Side-chain replacements in a minibinder against a YdhG-like protein

The target was a YdhG-like domain-containing protein from Paenibacillaceae, possibly a single domain of it, and the binder was a helical miniprotein of 89 residues.

Target sequence: MTAKKDNNKTKKLTGQEQAEKFLSELNHPLKPEIEYVRNIIREANDQLSEHMKWNAPSYFIHGDDRITFNLHGKEGFRLIFHCGSKVTEHAKGKPLFEDSTELLEWLAGDRAAIRFRSLDEIELKKESLKQVVNKWIDVTKDI

Starting binder: HRKPRAEVERELRELRQFLRKNVPEVKTPKDLREFGDFLESNEFGGSAPFQRAVAEIRANPGMTSAELRALVERAYQEYAALYRREYAR

The target site combined strands, bearing K53, D64, N70, R78, I80, R111 and R115, with loops bearing W54, N55, H72, K74, G84, S85 and V87. The binder met it mainly with helix 1, helix 2 and the loop after helix 2. All structures and binding effects described here were computed, and none was measured. Each candidate was built on the best design so far, the baseline, and compared with it.

The first candidate, K30->R in helix 2, ranked better and became the baseline. Like the lysine, the arginine lay against target S85, although it also came near the positive target K53. Its broader charged end may have suited this polar patch, but the contacts showed no clear gain.

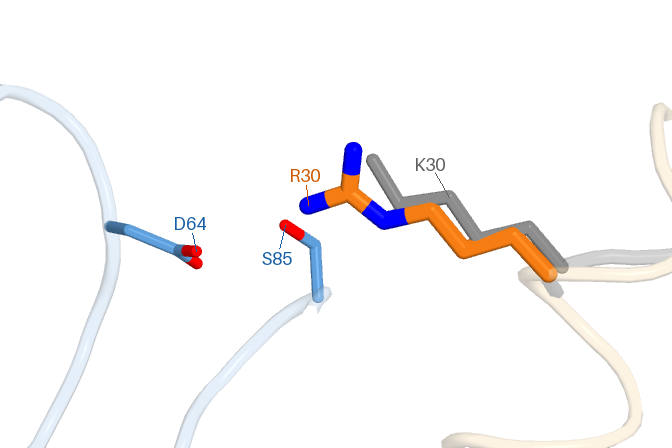
K30->R near target D64 and S85, with the old side chain gray, the new one orange and target residues blue. These views use one predicted model apiece and draw its polar contacts as dashes; the text follows the consensus of the predictions, so the two can differ.

With R30->W, the design was expected to be a weaker binder, so arginine stayed. Tryptophan still rested on target S85 and removed the like-charge pairing with K53. Bulk against the serine was apparently not enough, and arginine's charge or hydrogen bonding may have mattered.

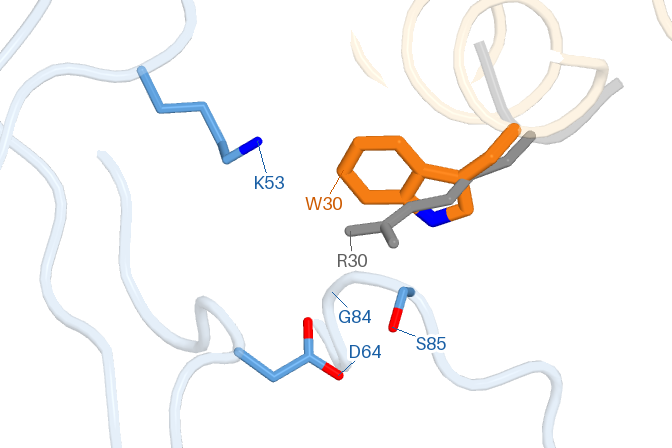
R30->W near target K53, D64, G84 and S85.

F18->P in helix 1 ranked far worse. The phenylalanine had packed against target H72, and with proline no reliable complex was predicted. Proline lacks both an aromatic ring and a backbone NH, so it may have cost the contact and distorted the helix.

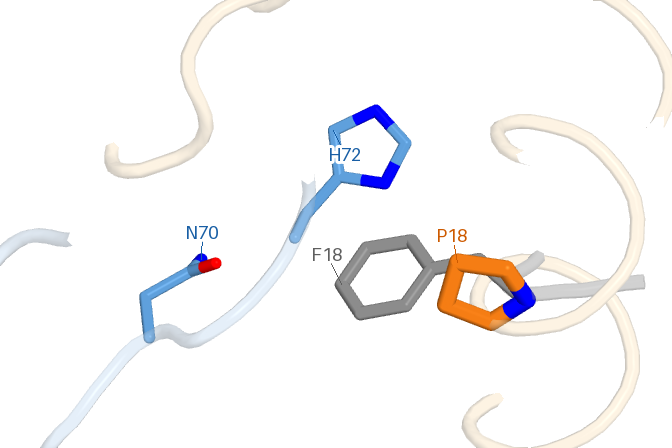
F18->P, overlaid on the baseline pose, near target N70 and H72.

F18->I was expected to be a much weaker binder. Isoleucine still touched target H72, but elsewhere the binder lost packing of L15 on H72, K21 on N55 and F35 on W54. The phenyl ring's shape probably helped seat the surrounding interface in a way that a branched hydrophobe could not.

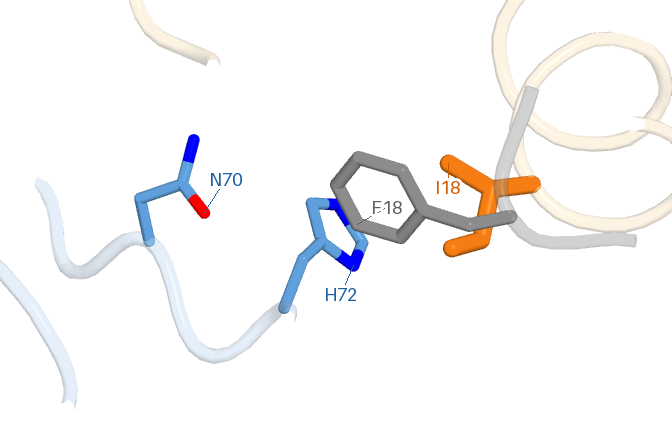
F18->I near target N70 and H72.

The next candidate combined E14->L, D31->L and E43->D. It ranked better, and all three were carried forward. In helix 1, position 14 traded a salt bridge to target K74 for a faint touch on H72. In helix 2, D31 had made no lasting contact, whereas L31 packed on target W54, as did binder V26 now. In the loop, E43 had paired with target R115, while the shorter D43 paired with both R78 and R115 and hydrogen-bonded to the K74 backbone. Binder S41 also switched a hydrogen bond from target N70 to R111. Better cover of the tryptophan and a better placed acid were both plausible gains, but no replacement was tested alone.

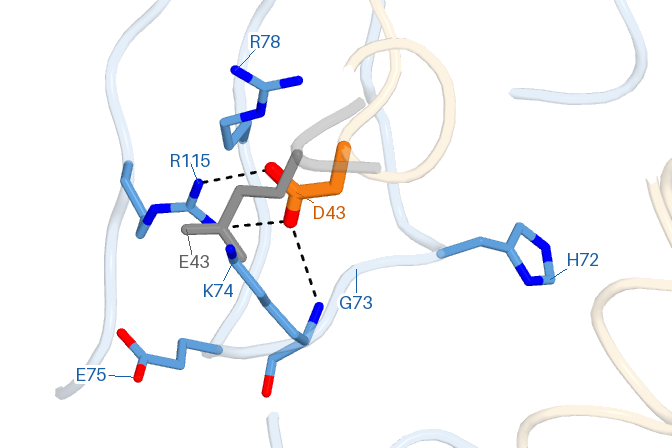
E43->D near target H72, K74, R78 and R115.

S47->A, in the loop after helix 2, ranked far worse. The serine had no persistent target contact, yet the alanine variant had no dependable docked arrangement. The contacts did not explain this, though the hydroxyl may have supported the binder's own loop.

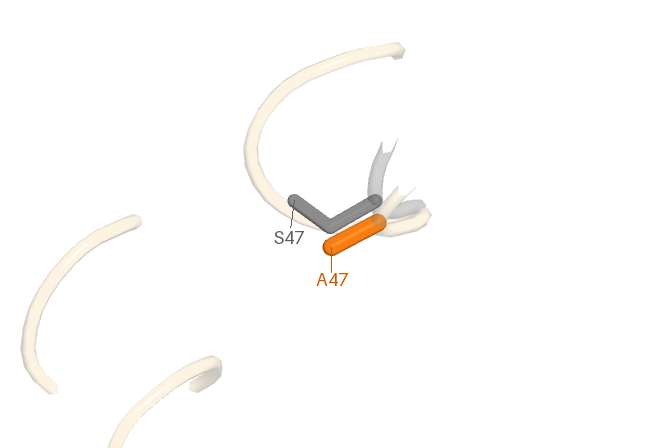
S47->A, overlaid on the baseline pose, with no target residue close enough to draw.

A much weaker binder was expected from E40->D in helix 2. The glutamate had formed a salt bridge with target R111, and the variant could not be placed with confidence. Aspartate keeps the charge but is one carbon shorter and less favorable in helices, so reach or helix stability may have suffered.

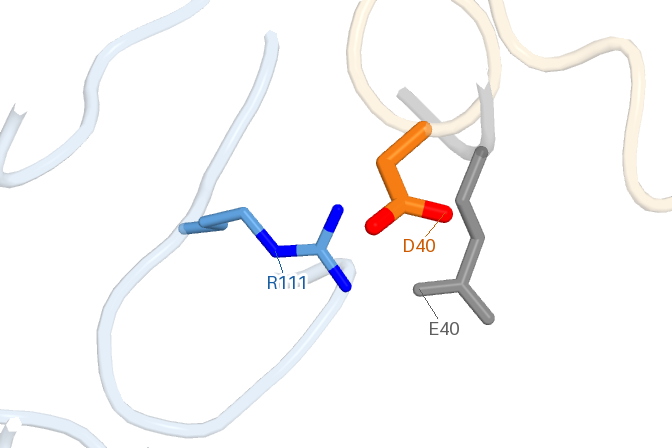
E40->D, overlaid on the baseline pose, near target R111.

D37->I, a turn earlier in that helix, ranked far worse. The aspartate only grazed target R111 in this baseline, but with isoleucine the binding mode became uncertain. A small acid may have fitted beside the arginine better than a branched, oily side chain.

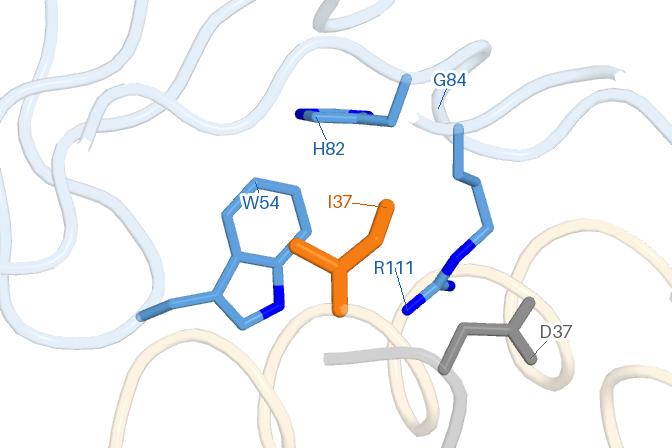
D37->I near target W54, H82, G84 and R111.

Together, F18->H, D37->E and F38->Y were expected to give a much weaker binder. H18 kept the contact with target H72, Y38 kept that with W54, and E37 packed on R111 where D37 had only brushed it. However, binder V26 left W54, and S41 moved its hydrogen bond from R111 back to N70. More polar rings may have suited the aromatic contacts less well, but this candidate could not separate the three effects.

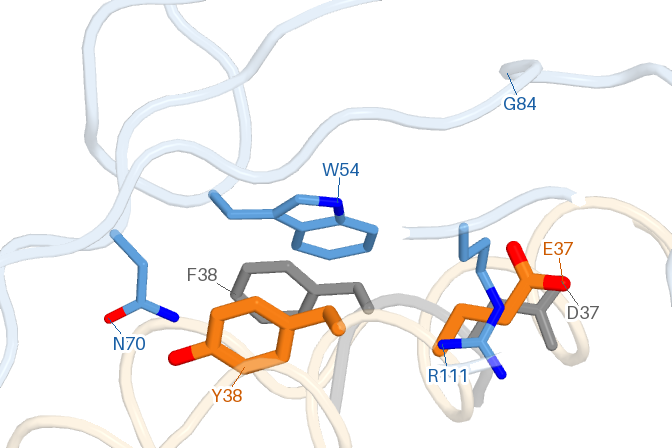
D37->E and F38->Y near target W54, N70, G84 and R111.

A55->E in helix 3 ranked far worse. The alanine had no regular contact with the target, and no trustworthy complex emerged with glutamate. Interface contacts offered no explanation, but a larger, charged side chain could have disturbed the binder's own packing.

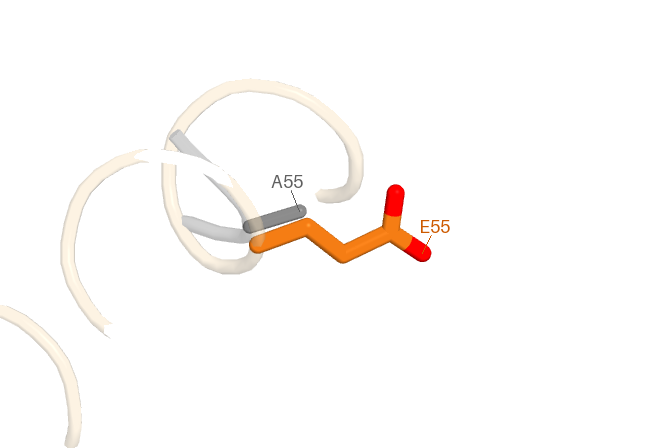
A55->E, with no target residue close enough to draw.

On its own, D37->E was expected to be a much weaker binder. In place of the aspartate's light touch on target R111, there was no well-defined complex. With the isoleucine result, this suggested that the position needed aspartate's particular size and shape, since keeping the charge was not enough.

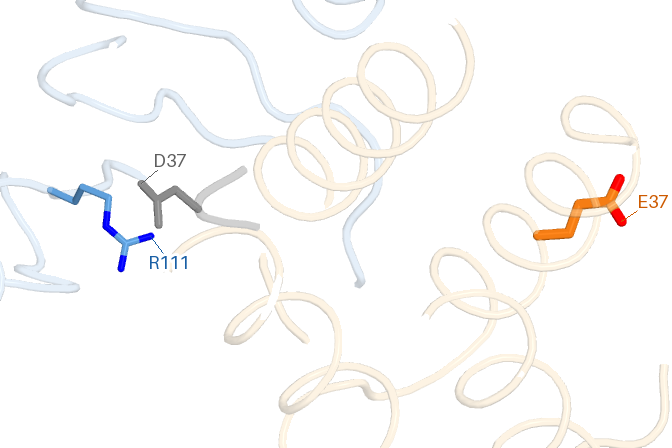
D37->E, overlaid on the baseline pose, near target R111.

Q17->R in helix 1 ranked better and was adopted as the baseline. Neither side chain made a sustained contact with the target, so the contacts left the gain unexplained. An effect on the binder's own helix or surface charge was possible.

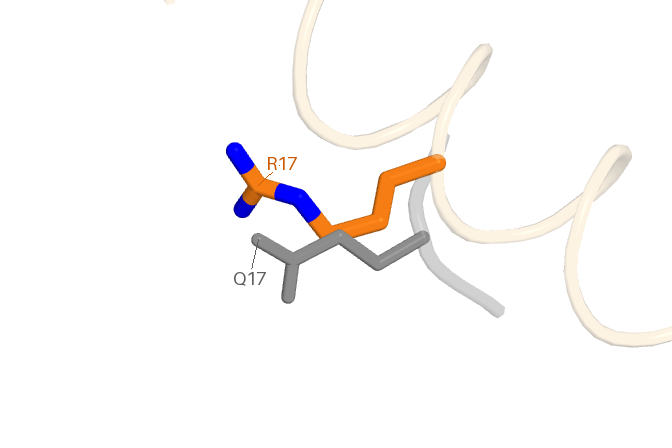
Q17->R, with no target residue close enough to draw.

The candidate with E11->Y in helix 1 ranked far worse. By this stage E11 packed against target K74 and formed a salt bridge with it, a pairing that E14 had supplied at the start. Tyrosine gave no reliable pose, perhaps because the lysine lost its acidic partner.

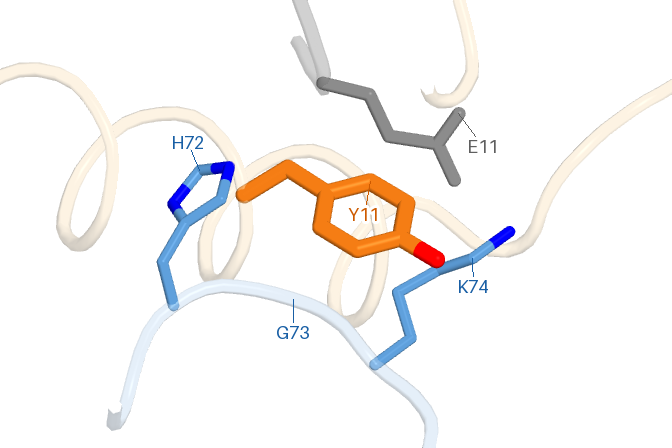
E11->Y, overlaid on the baseline pose, near target H72, G73 and K74.

The combination N22->D, E34->D and S41->A was expected to be a much weaker binder. In helix 1, N22 had packed on target W54 and hydrogen-bonded to N55. In helix 2, E34 had paired with target K53 and lain against G84 and S85, close to the like-charged D64. S41 had packed on target I80 and made hydrogen bonds to R111 and the R78 backbone. The variant had no convincing placement. Losing an amide donor, shortening an acid or removing a hydroxyl could each have contributed.

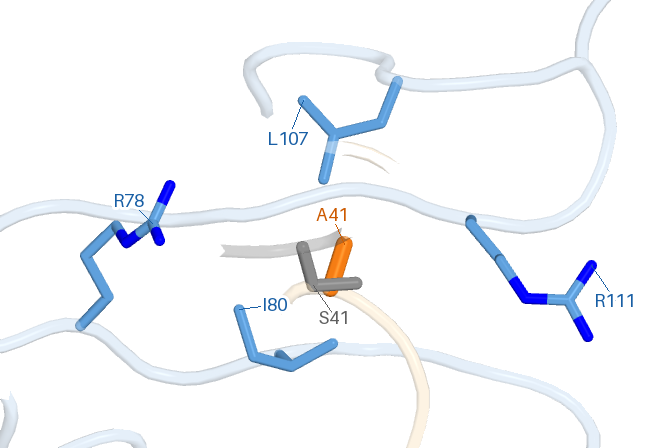
S41->A near target R78, I80, L107 and R111.

F44->H, in the loop after helix 2, ranked far worse. The phenylalanine had packed on target H72, and the histidine variant did not dock with confidence. The smaller, more polar ring was probably a poorer cover for the target histidine.

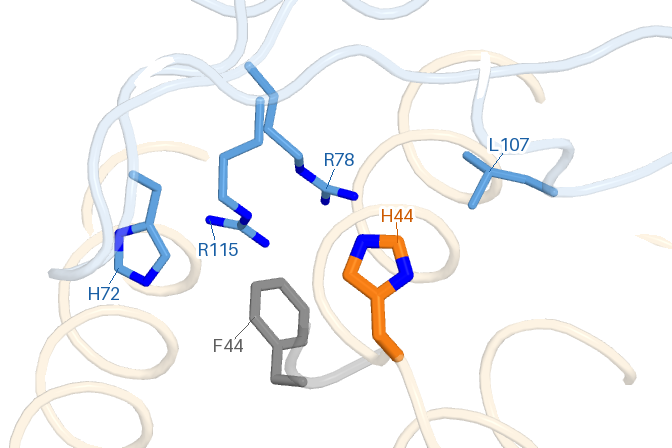
F44->H, overlaid on the baseline pose, near target H72, R78, L107 and R115.

K21->R, V26->I and E34->N, made together, ranked far worse. K21 in helix 1 had packed on target N55 and made a backbone hydrogen bond with it, V26 in the following loop had touched W54, and E34 had paired with K53. No dependable complex remained. Asparagine cannot form that salt bridge, and the two larger side chains may have crowded the target loop, but the cause was not isolated.

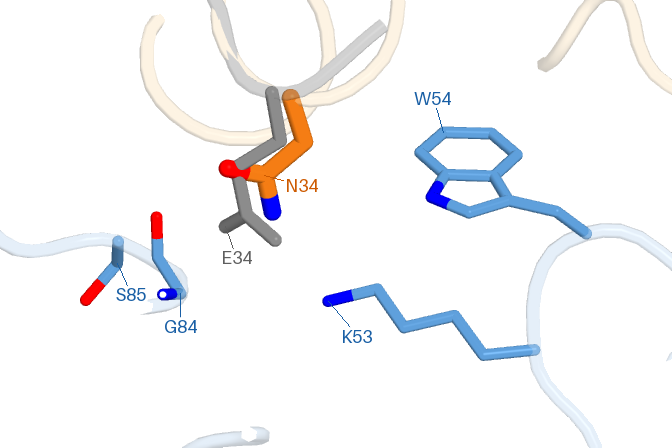
E34->N near target K53, W54, G84 and S85.

L14->Y was expected to be a much weaker binder. Tyrosine packed on target H72, which leucine had hardly reached. Elsewhere, binder E25 and V26 lost target W54 while P24 gained it, and E34 added a hydrogen bond to the S85 backbone. The large ring may have shifted helix 1, gaining a local contact at the expense of the fit around W54.

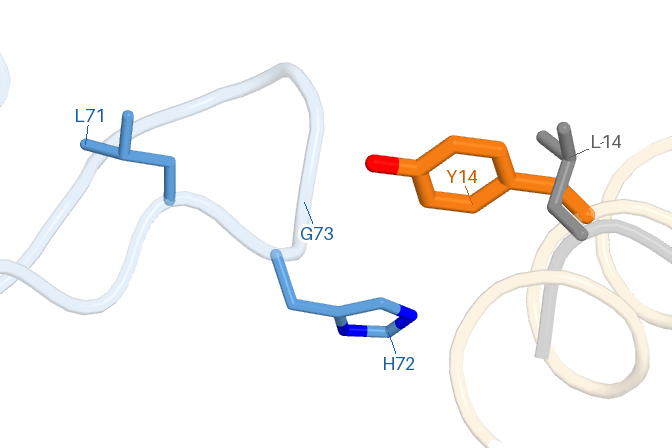
L14->Y near target L71, H72 and G73.

F38->Y alone ranked far worse. The tyrosine kept the packing on target W54 and added both packing and a hydrogen bond with N70. Binder P24 gained W54 and E34 bonded to the S85 backbone, but K21 lost its packing on N55 and E25 lost W54. Accommodating the hydroxyl may have displaced the binder, which would also fit the earlier combination containing Y38.

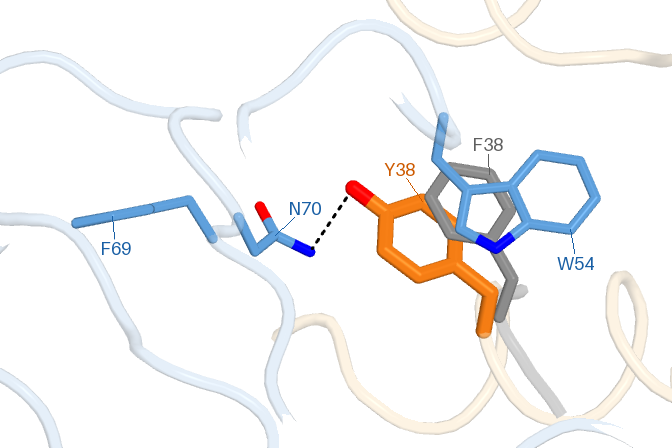
F38->Y near target W54, F69 and N70.

The best design carried E14->L, Q17->R, K30->R, D31->L and E43->D. It ranked far better than the start and had a confidently predicted interface, in which binder R30 formed a salt bridge with target D64.

Final binder: HRKPRAEVERELRLLRRFLRKNVPEVKTPRLLREFGDFLESNDFGGSAPFQRAVAEIRANPGMTSAELRALVERAYQEYAALYRREYAR

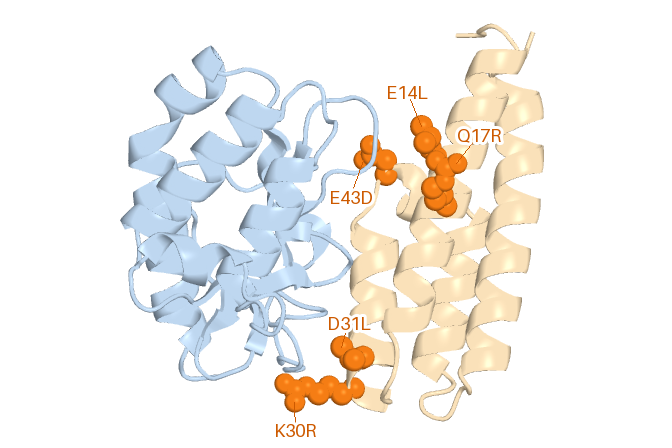
The final complex, with the target pale blue, the binder pale orange and side chains that differ from the start as orange spheres.

Overall, the predictions favored nonpolar cover for the target's exposed rings. Binder V26, L31, F35 and F38 surrounded W54, while L15, F18 and F44 met H72, and phenylalanine was preferred to every alternative tried at 18, 38 and 44. Around these patches, the favored design set acids against target bases: E11 with K74, E34 with K53, D37 and E40 with R111, and D43 with R78 and R115. Length mattered, with aspartate preferred at 37 and glutamate at 40. Arginine was favored at 30, beside target D64 and S85, and binder N22 and S41 supplied hydrogen bonds, though their individual worth was untested.

The predictions argued against proline in helix 1, more polar rings in place of the interface phenylalanines, and large aromatics at 11, 14 or 30, even where these added a contact. They also favored keeping binder S47 and A55 and having arginine at 17, although none of these made steady contact with the target.